An exposed β-strand edge offers backbone hydrogen bonds, while the helices beside it may present both greasy and charged side chains. A site on an HTH domain-containing protein from Chitinophagaceae posed this mixed chemical problem to a 70-residue minibinder.

Target sequence: MTTDIFDRIKRIDRLIQTKGTGTAGELAEKLCISRAQTYEYLNLMKDFGAPIKYCKYRQSYYYEEEGSFITSFINKRVLAERI

Starting binder: DEKYMLLLWKKKYDKNGEPIYPIGVVQLPDGTFEVFWFIQYPDGSFKLIPIQDPELEKRILKRLEKLASQ

Co-folded model of the target and the binder:
């Protein structure tokens, strides 16, 4: 359930990289979520620092500066060491 | 060894040698989230440091909790 959030972000990330999101409504359709949730995901990704912009001529979101969202597994000990 | 899923934003090119502090999030086994900054090194290794922007941390956690409840 909560794993779906990271998977959706990765899916949106891929669509933004390939300029295949469509409008916000079309992206919501592709993700099978509401338009409001789609904006929540986009805003969350921006809060992480992703430079998301919208191009009306391409009808797609895109990254102003190239990058990607990365998922990785980290050991429990790495979390403990930060404190 | 337990492993947690980490999510972060990474710029494709970071060649200026300056430290970068991408924001990362992990999901803990109880389903809650923790937010922090990374220091990413050229060899691919990283170090976690506490986020020092409580307004941004609060905003990220609020969005995650909202999305998780839906």
């Amino acid at each position: 359930m909560t794993t779906d959030i990271f998977d959706r972000i990765k899916r949106i990330d891929r669509l933004i990289q390939t300029k295949g999101t469509g409008t916000a409504g079309e992206l919501a359709e592709k993700l099978c979520i509401s338009r409001a949730q789609t904006y929540e995901y986009l805003n969350l990704m921006k809060d992480f620092g992703a430079p998301i912009k919208y191009c009306k001529y391409r009808q797609s979101y895109y990254y102003e500066e190239e990058g990607s969202f990365i998922t990785s597994f980290i050991n429990k000990r790495v979390l403990a060491e930060r404190i | 060894d337990e492993k947690y899923m980490l999510l972060l934003w990474k710029k494709k090119y970071d060649k200026n040698g300056e430290p970068i502090y991408p924001i990362g999030v992990v999901q803990l086994p109880d389903g809650t989230f923790e937010v922090f900054w990374f220091i990413q090194y050229p060899d691919g290794s990283f170090k976690l440091i506490p986020i020092q922007d409580p307004e941004l941390e609060k905003r990220i956690l609020k969005r995650l909790e909202k999305l998780a409840s839906q």

All structures and outcomes here were predicted by a model and remain unverified by measurement. Each mutant was made from, and compared with, the best design so far, called the incumbent. Substituted residues always belong to the binder, and their contact partners to the target.

## Mutant 1

Tyr4Trp and Trp9Tyr changed the binder's first strand, where Tyr4 lay against Lys76 and Leu79, and Trp9 against a broad patch including Phe48, Pro51 and Tyr63. With both substitutions in place, predicted affinity held, and the incumbent stayed. Trp4 kept the same partners, while Tyr9 lost Phe48 but hydrogen-bonded to the Glu65 backbone, possibly an even trade.

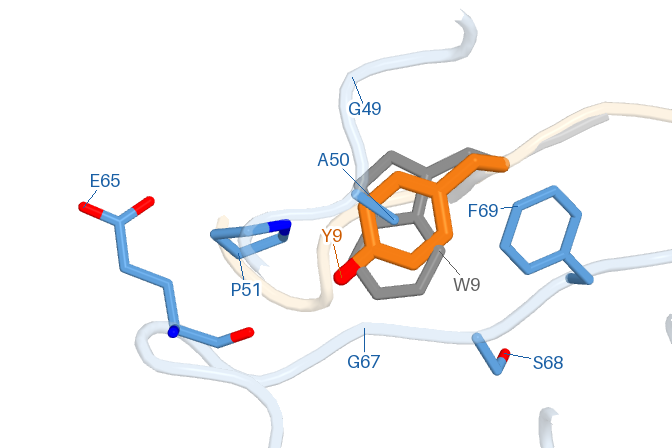
Trp9Tyr, with the old side chain gray, the new one orange, and target residues including Pro51, Glu65 and Phe69 blue. Throughout, dashed lines are the polar contacts of just the one model drawn; the text follows the consensus of the predictions, so the two can differ.

## Mutant 2

Leu48Met replaced a contact with Val78, Leu79 and Arg82, and Arg63Lys an arginine salt-bridged to Glu40 and Asp47. The affinity prediction showed no departure from the incumbent, which was retained. Met48 met Ile74 and Leu79, and Lys63 kept only the Asp47 bridge, suggesting that the other was dispensable.

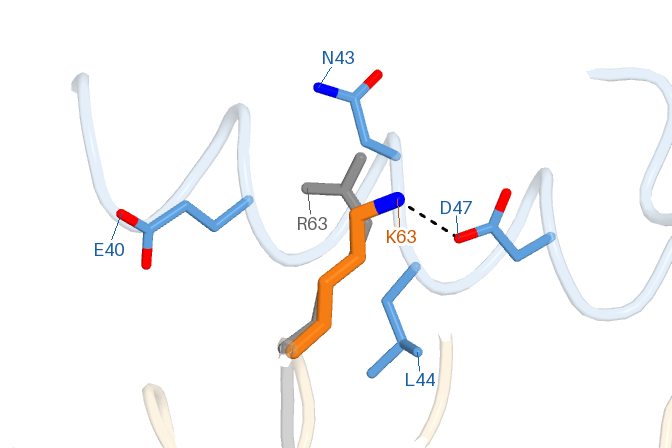
Arg63Lys beside target Glu40, Leu44 and Asp47.

## Mutant 3

Leu7Phe, Phe33Tyr and Glu34Asp came together. Leu7 had nestled among Phe6, Ile9, Phe48 and Phe69, Phe33 had touched Phe6, and Glu34 had paired with Arg82. This combination tended to leave modelled binding alone and was dropped. Those contacts survived, probably because each residue kept its character, and Phe7 also reached target Lys10 and Thr71.

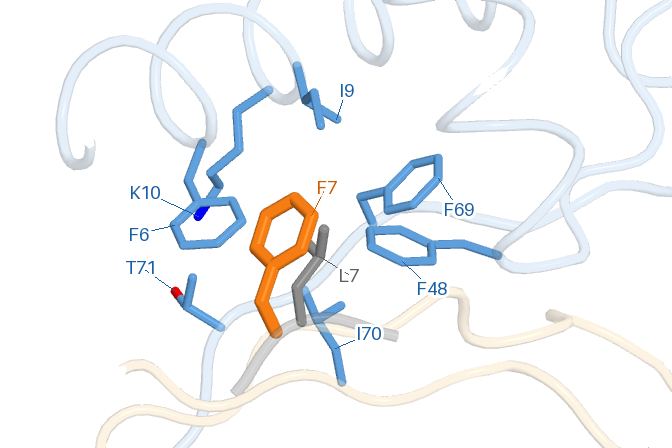
Leu7Phe among target Phe6, Ile9, Phe48 and Phe69.

## Mutant 4

Glu2Gln, Tyr4Glu and Ile60Thr altered, respectively, a salt-bridge and backbone partner of Lys76, a ring against Lys76 and Leu79, and a contact with Leu44 and Asp47. Computationally, this mutant bound less favorably than the incumbent and was rejected. Gln2 let go of the target, Glu4 kept its neighbors, and Thr60 shifted to Phe48. A looser strand end or poorer helix packing could have been responsible.

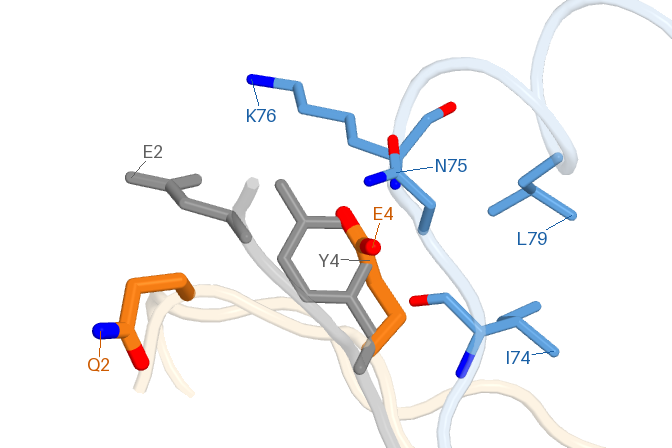
Tyr4Glu and Glu2Gln near target Ile74, Lys76 and Leu79.

## Mutant 5

Lys12Pro replaced a loop residue holding Glu66 through backbone and charge, and Leu64Pro a helix residue touching Leu44. Affinity was expected to decrease sharply, so the incumbent stood. Pro12 lost Glu66, although Pro64 still met Leu44. Proline has no amide hydrogen to donate, so it plausibly both disrupted the loop and strained the helix.

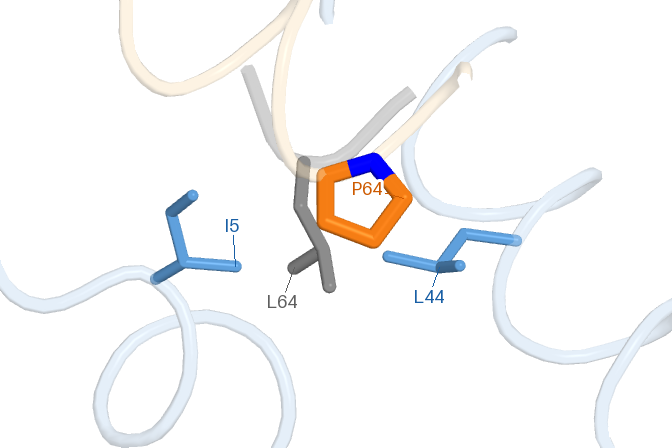
Leu64Pro beside target Ile5 and Leu44.

## Mutant 6

Glu2Gln returned with Val26Glu and Gln27Tyr. Glu2 had held Lys76, Val26 had touched Ile74 and Leu79, and Gln27 had hydrogen-bonded to Thr2. Following these substitutions, predicted binding weakened, and none was kept. Tyr27 preserved its bond, but Gln2 lacked the salt bridge and Glu26 only grazed Leu79. That bridge had also vanished in mutants 1 and 2 without penalty, which cast suspicion on placing a charge beside hydrophobic residues.

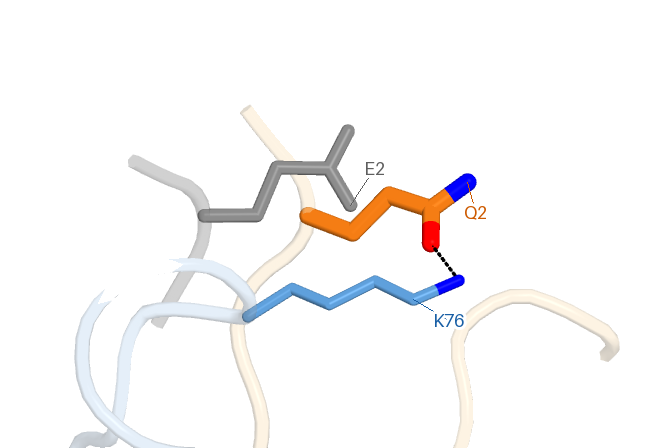
Glu2Gln beside target Lys76.

## Mutant 7

Ile23Phe and Leu56Met changed contacts with Phe48 and Asp47, respectively, while Pro50Gly changed a loop residue with no lasting partner. When these entered the binder, computed affinity held, leaving the incumbent in place. Phe23 still leaned on Phe48, Met56 hardly reached Asp47, and Gly50 remained free. The added ring apparently offered little.

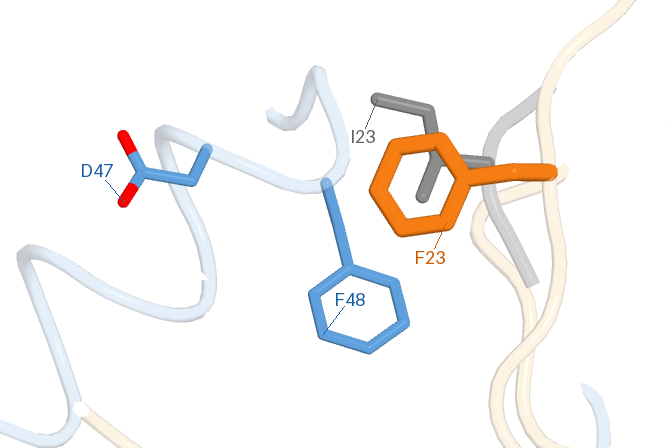
Ile23Phe near target Asp47 and Phe48.

## Mutant 8

Lys3Gln, Leu6Met and Val25Gly all fell in the sheet. Lys3 had touched Phe73 and Ile74, Leu6 Ser72 and Ile74, and Val25 Phe6 and Phe48. The affinity prediction was an improvement, making this the new incumbent. Gln3 and Met6 kept their partners, Gly25 nearly lost its own, and binder Trp9 left Phe48. These contacts did not explain the gain.

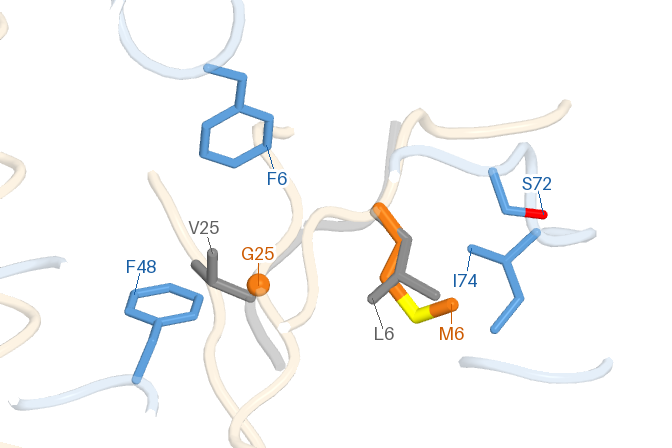
Leu6Met and Val25Gly with target Phe6, Phe48, Ser72 and Ile74.

## Mutant 9

Consider Leu7Gln, Lys11Phe and Phe46Glu, which replaced a leucine among Phe6, Ile9 and Phe69, a salt bridge to Glu65, and a contact with Val78. They tended to worsen modelled binding and were discarded. Gln7 hydrogen-bonded to Ile70 and Thr71, but Phe11 and Glu46 made scant contact, and binder Lys12 lost its backbone bond to Glu66. The new bonds may not have repaid these losses and the cost of burying a polar group.

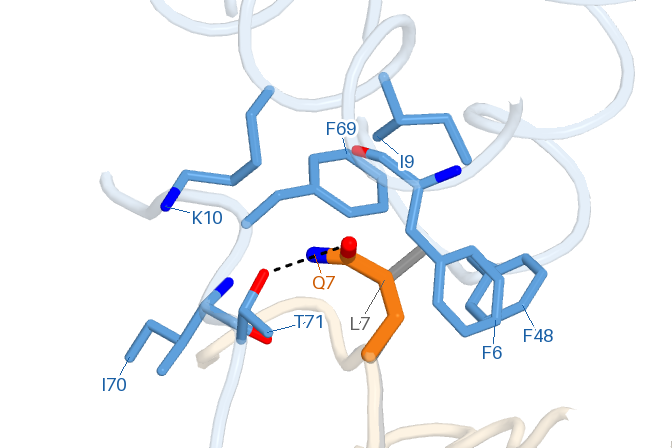
Leu7Gln among target Phe6, Ile9, Phe69, Ile70 and Thr71.

## Mutant 10

Leu56Arg, Leu67Ile and Gln70Tyr ran along the helix and tail. Leu56 had touched Asp47, Leu67 had met Ile5, Glu40 and Tyr41, and Gln70 had hydrogen-bonded to Gln37. Computationally, this mutant bound comparably to the incumbent, which remained. Arg56 bonded to the Asp47 and Phe48 backbones and Ile67 added Leu44, while Tyr70 lost the hydrogen bond. Gains and losses perhaps cancelled.

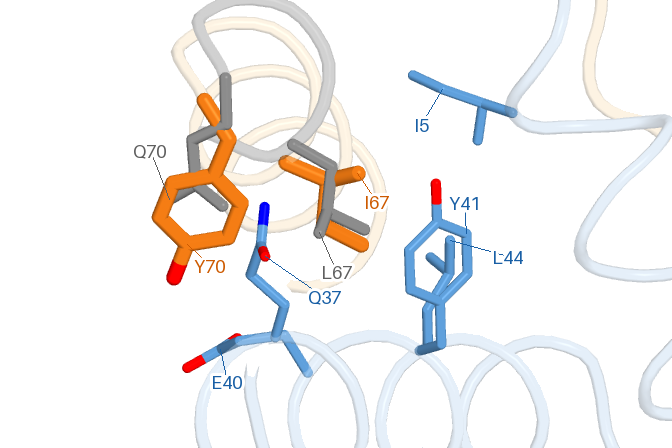
Leu67Ile and Gln70Tyr near target Ile5, Gln37, Tyr41 and Leu44.

## Mutant 11

Pro22Asn altered a loop residue without a stable partner, and Ile23Glu a neighbor of Phe48. Affinity was expected to stay put, and neither was adopted. Asn22 remained unengaged and Glu23 still rested on Phe48, suggesting a position exposed enough to tolerate charge.

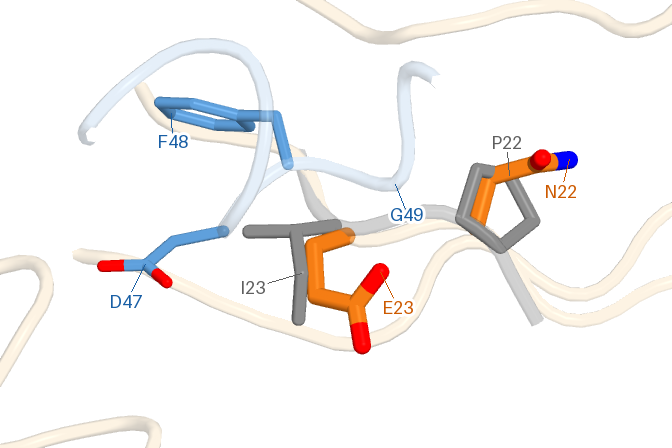
Ile23Glu and Pro22Asn with target Asp47, Phe48 and Gly49.

## Mutant 12

Leu8Pro replaced a backbone partner of Ile70, and Gln70Met a hydrogen-bond partner of Gln37. Following these substitutions, the binder was predicted to bind far more weakly and was rejected. Both bonds disappeared, leaving Pro8 against Phe69 and Met70 against Gln37. Proline interrupting the paired strands was the likelier cause, though it was not tried alone.

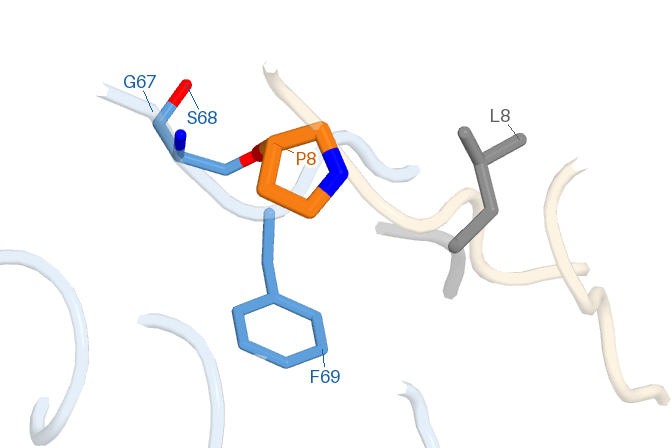
Leu8Pro near target Gly67, Ser68 and Phe69, with the old binder overlaid on the new pose.

## Mutant 13

Val26Ala, Lys66Glu and Ala68Leu were combined. Val26 had only brushed Phe6, Ile74 and Leu79, Lys66 had formed a salt bridge with Glu40, and Ala68 had grazed Ile5. With these in the binder, predicted affinity fell, and the incumbent stayed. Ala26 remained marginal and Leu68 settled against Ile5, but Glu66 now faced Glu40. Repulsion between those acids plausibly outweighed the added packing.

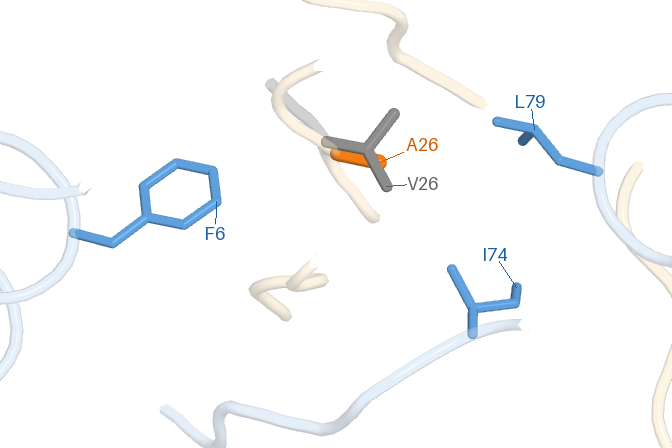
Val26Ala near target Phe6, Ile74 and Leu79.

## Mutant 14

Gln3Ser, Leu8Gln and Ile23Pro changed a neighbor of Phe73 and Ile74, the backbone partner of Ile70, and a contact with Phe48. The affinity prediction showed an improvement, and this mutant became the incumbent. Ser3 retained Phe73, Pro23 retained Phe48, and Gln8, unlike proline, preserved the backbone bond. Binder Val35 and Phe36 gained contacts with Arg82 as others nearby were lost, so the sheet may have settled differently, but no single substitution could be credited.

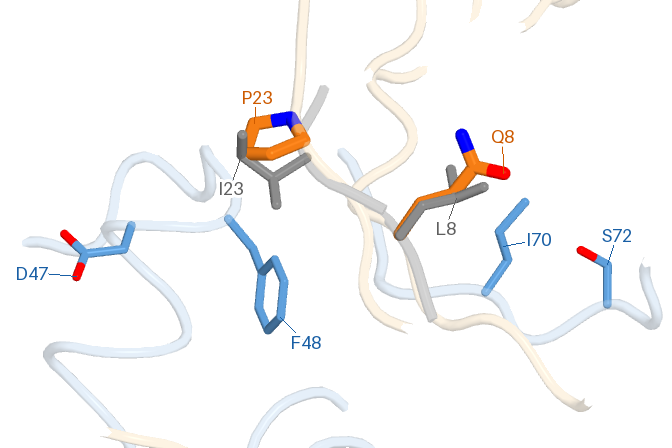
Leu8Gln and Ile23Pro with target Phe48, Ile70 and Ser72.

## Mutant 15

Take Met5Leu and Lys10Arg. Met5 by then touched Thr3 and Thr71, while binder Lys10 paired with the Ser68 backbone and lay against Ile70. The pair tended to improve modelled binding and was carried forward. Arg10 kept the same contacts, whereas Leu5 met Phe6 and Phe73, aromatic surroundings that probably suited its branched, nonpolar side chain.

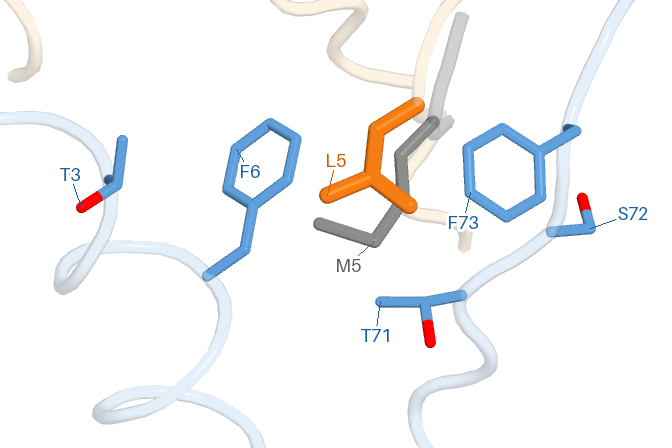
Met5Leu among target Thr3, Phe6, Thr71 and Phe73.

## Mutant 16

Ser3Gln restored glutamine where serine touched Phe73, and Gly24Thr enlarged a residue that scarcely reached Phe48. Computationally, this mutant bound less favorably than the incumbent and was dropped. Gln3 regained Ile74 and Thr24 still made little contact, so the interface offered no clear explanation.

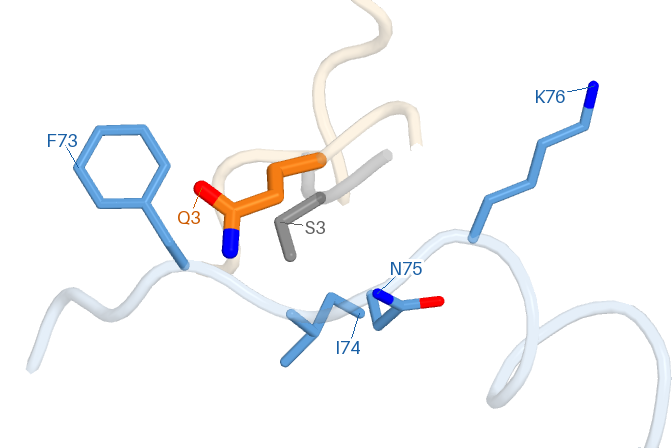
Ser3Gln beside target Phe73 and Ile74.

## What the predictions favored

Mutant 15 was the best design, predicted to bind far better than the start. It carried Lys3Ser, Met5Leu, Leu6Met, Leu8Gln, Lys10Arg, Ile23Pro and Val25Gly.

Final binder: DESYLMLQWRKKYDKNGEPIYPPGGVQLPDGTFEVFWFIQYPDGSFKLIPIQDPELEKRILKRLEKLASQ

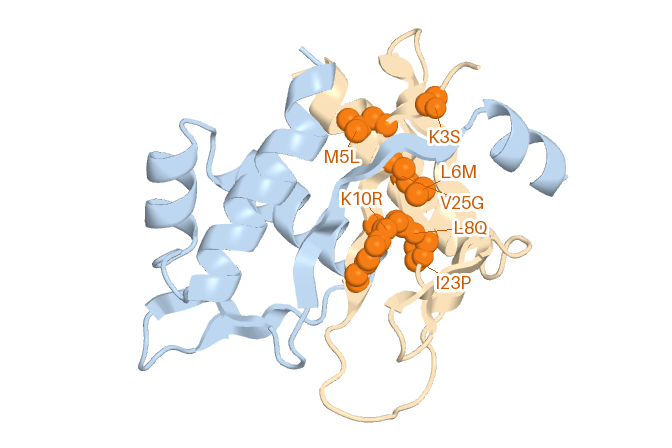
The final complex, with the target pale blue, the binder pale orange, and side chains differing from the start as orange spheres.

The predictions favored an unbroken run of backbone hydrogen bonds from binder positions 2, 4, 6, 8, 10 and 12 to target Lys76, Ile74, Ser72, Ile70, Ser68 and Glu66. Several of those side chains could vary while the pairing survived. Between them, the best design placed hydrophobic groups on the target's aromatic surface: leucines at 5 and 7 and a large ring at 9.

On the binder helix, nonpolar residues at 60, 64 and 67 covered the surface around target Leu44, while positive charges at 59, 63 and 66 complemented Glu40 and Asp47. Binder position 23 accepted very different side chains, and 25 needed none.

Because substitutions always came in groups, individual lessons remained inferences. The predictions most strongly disfavored mutants with proline in the paired segment or the helix. They also went against those with polar residues at binder positions 7, 26 or 60, or an acid facing target Glu40.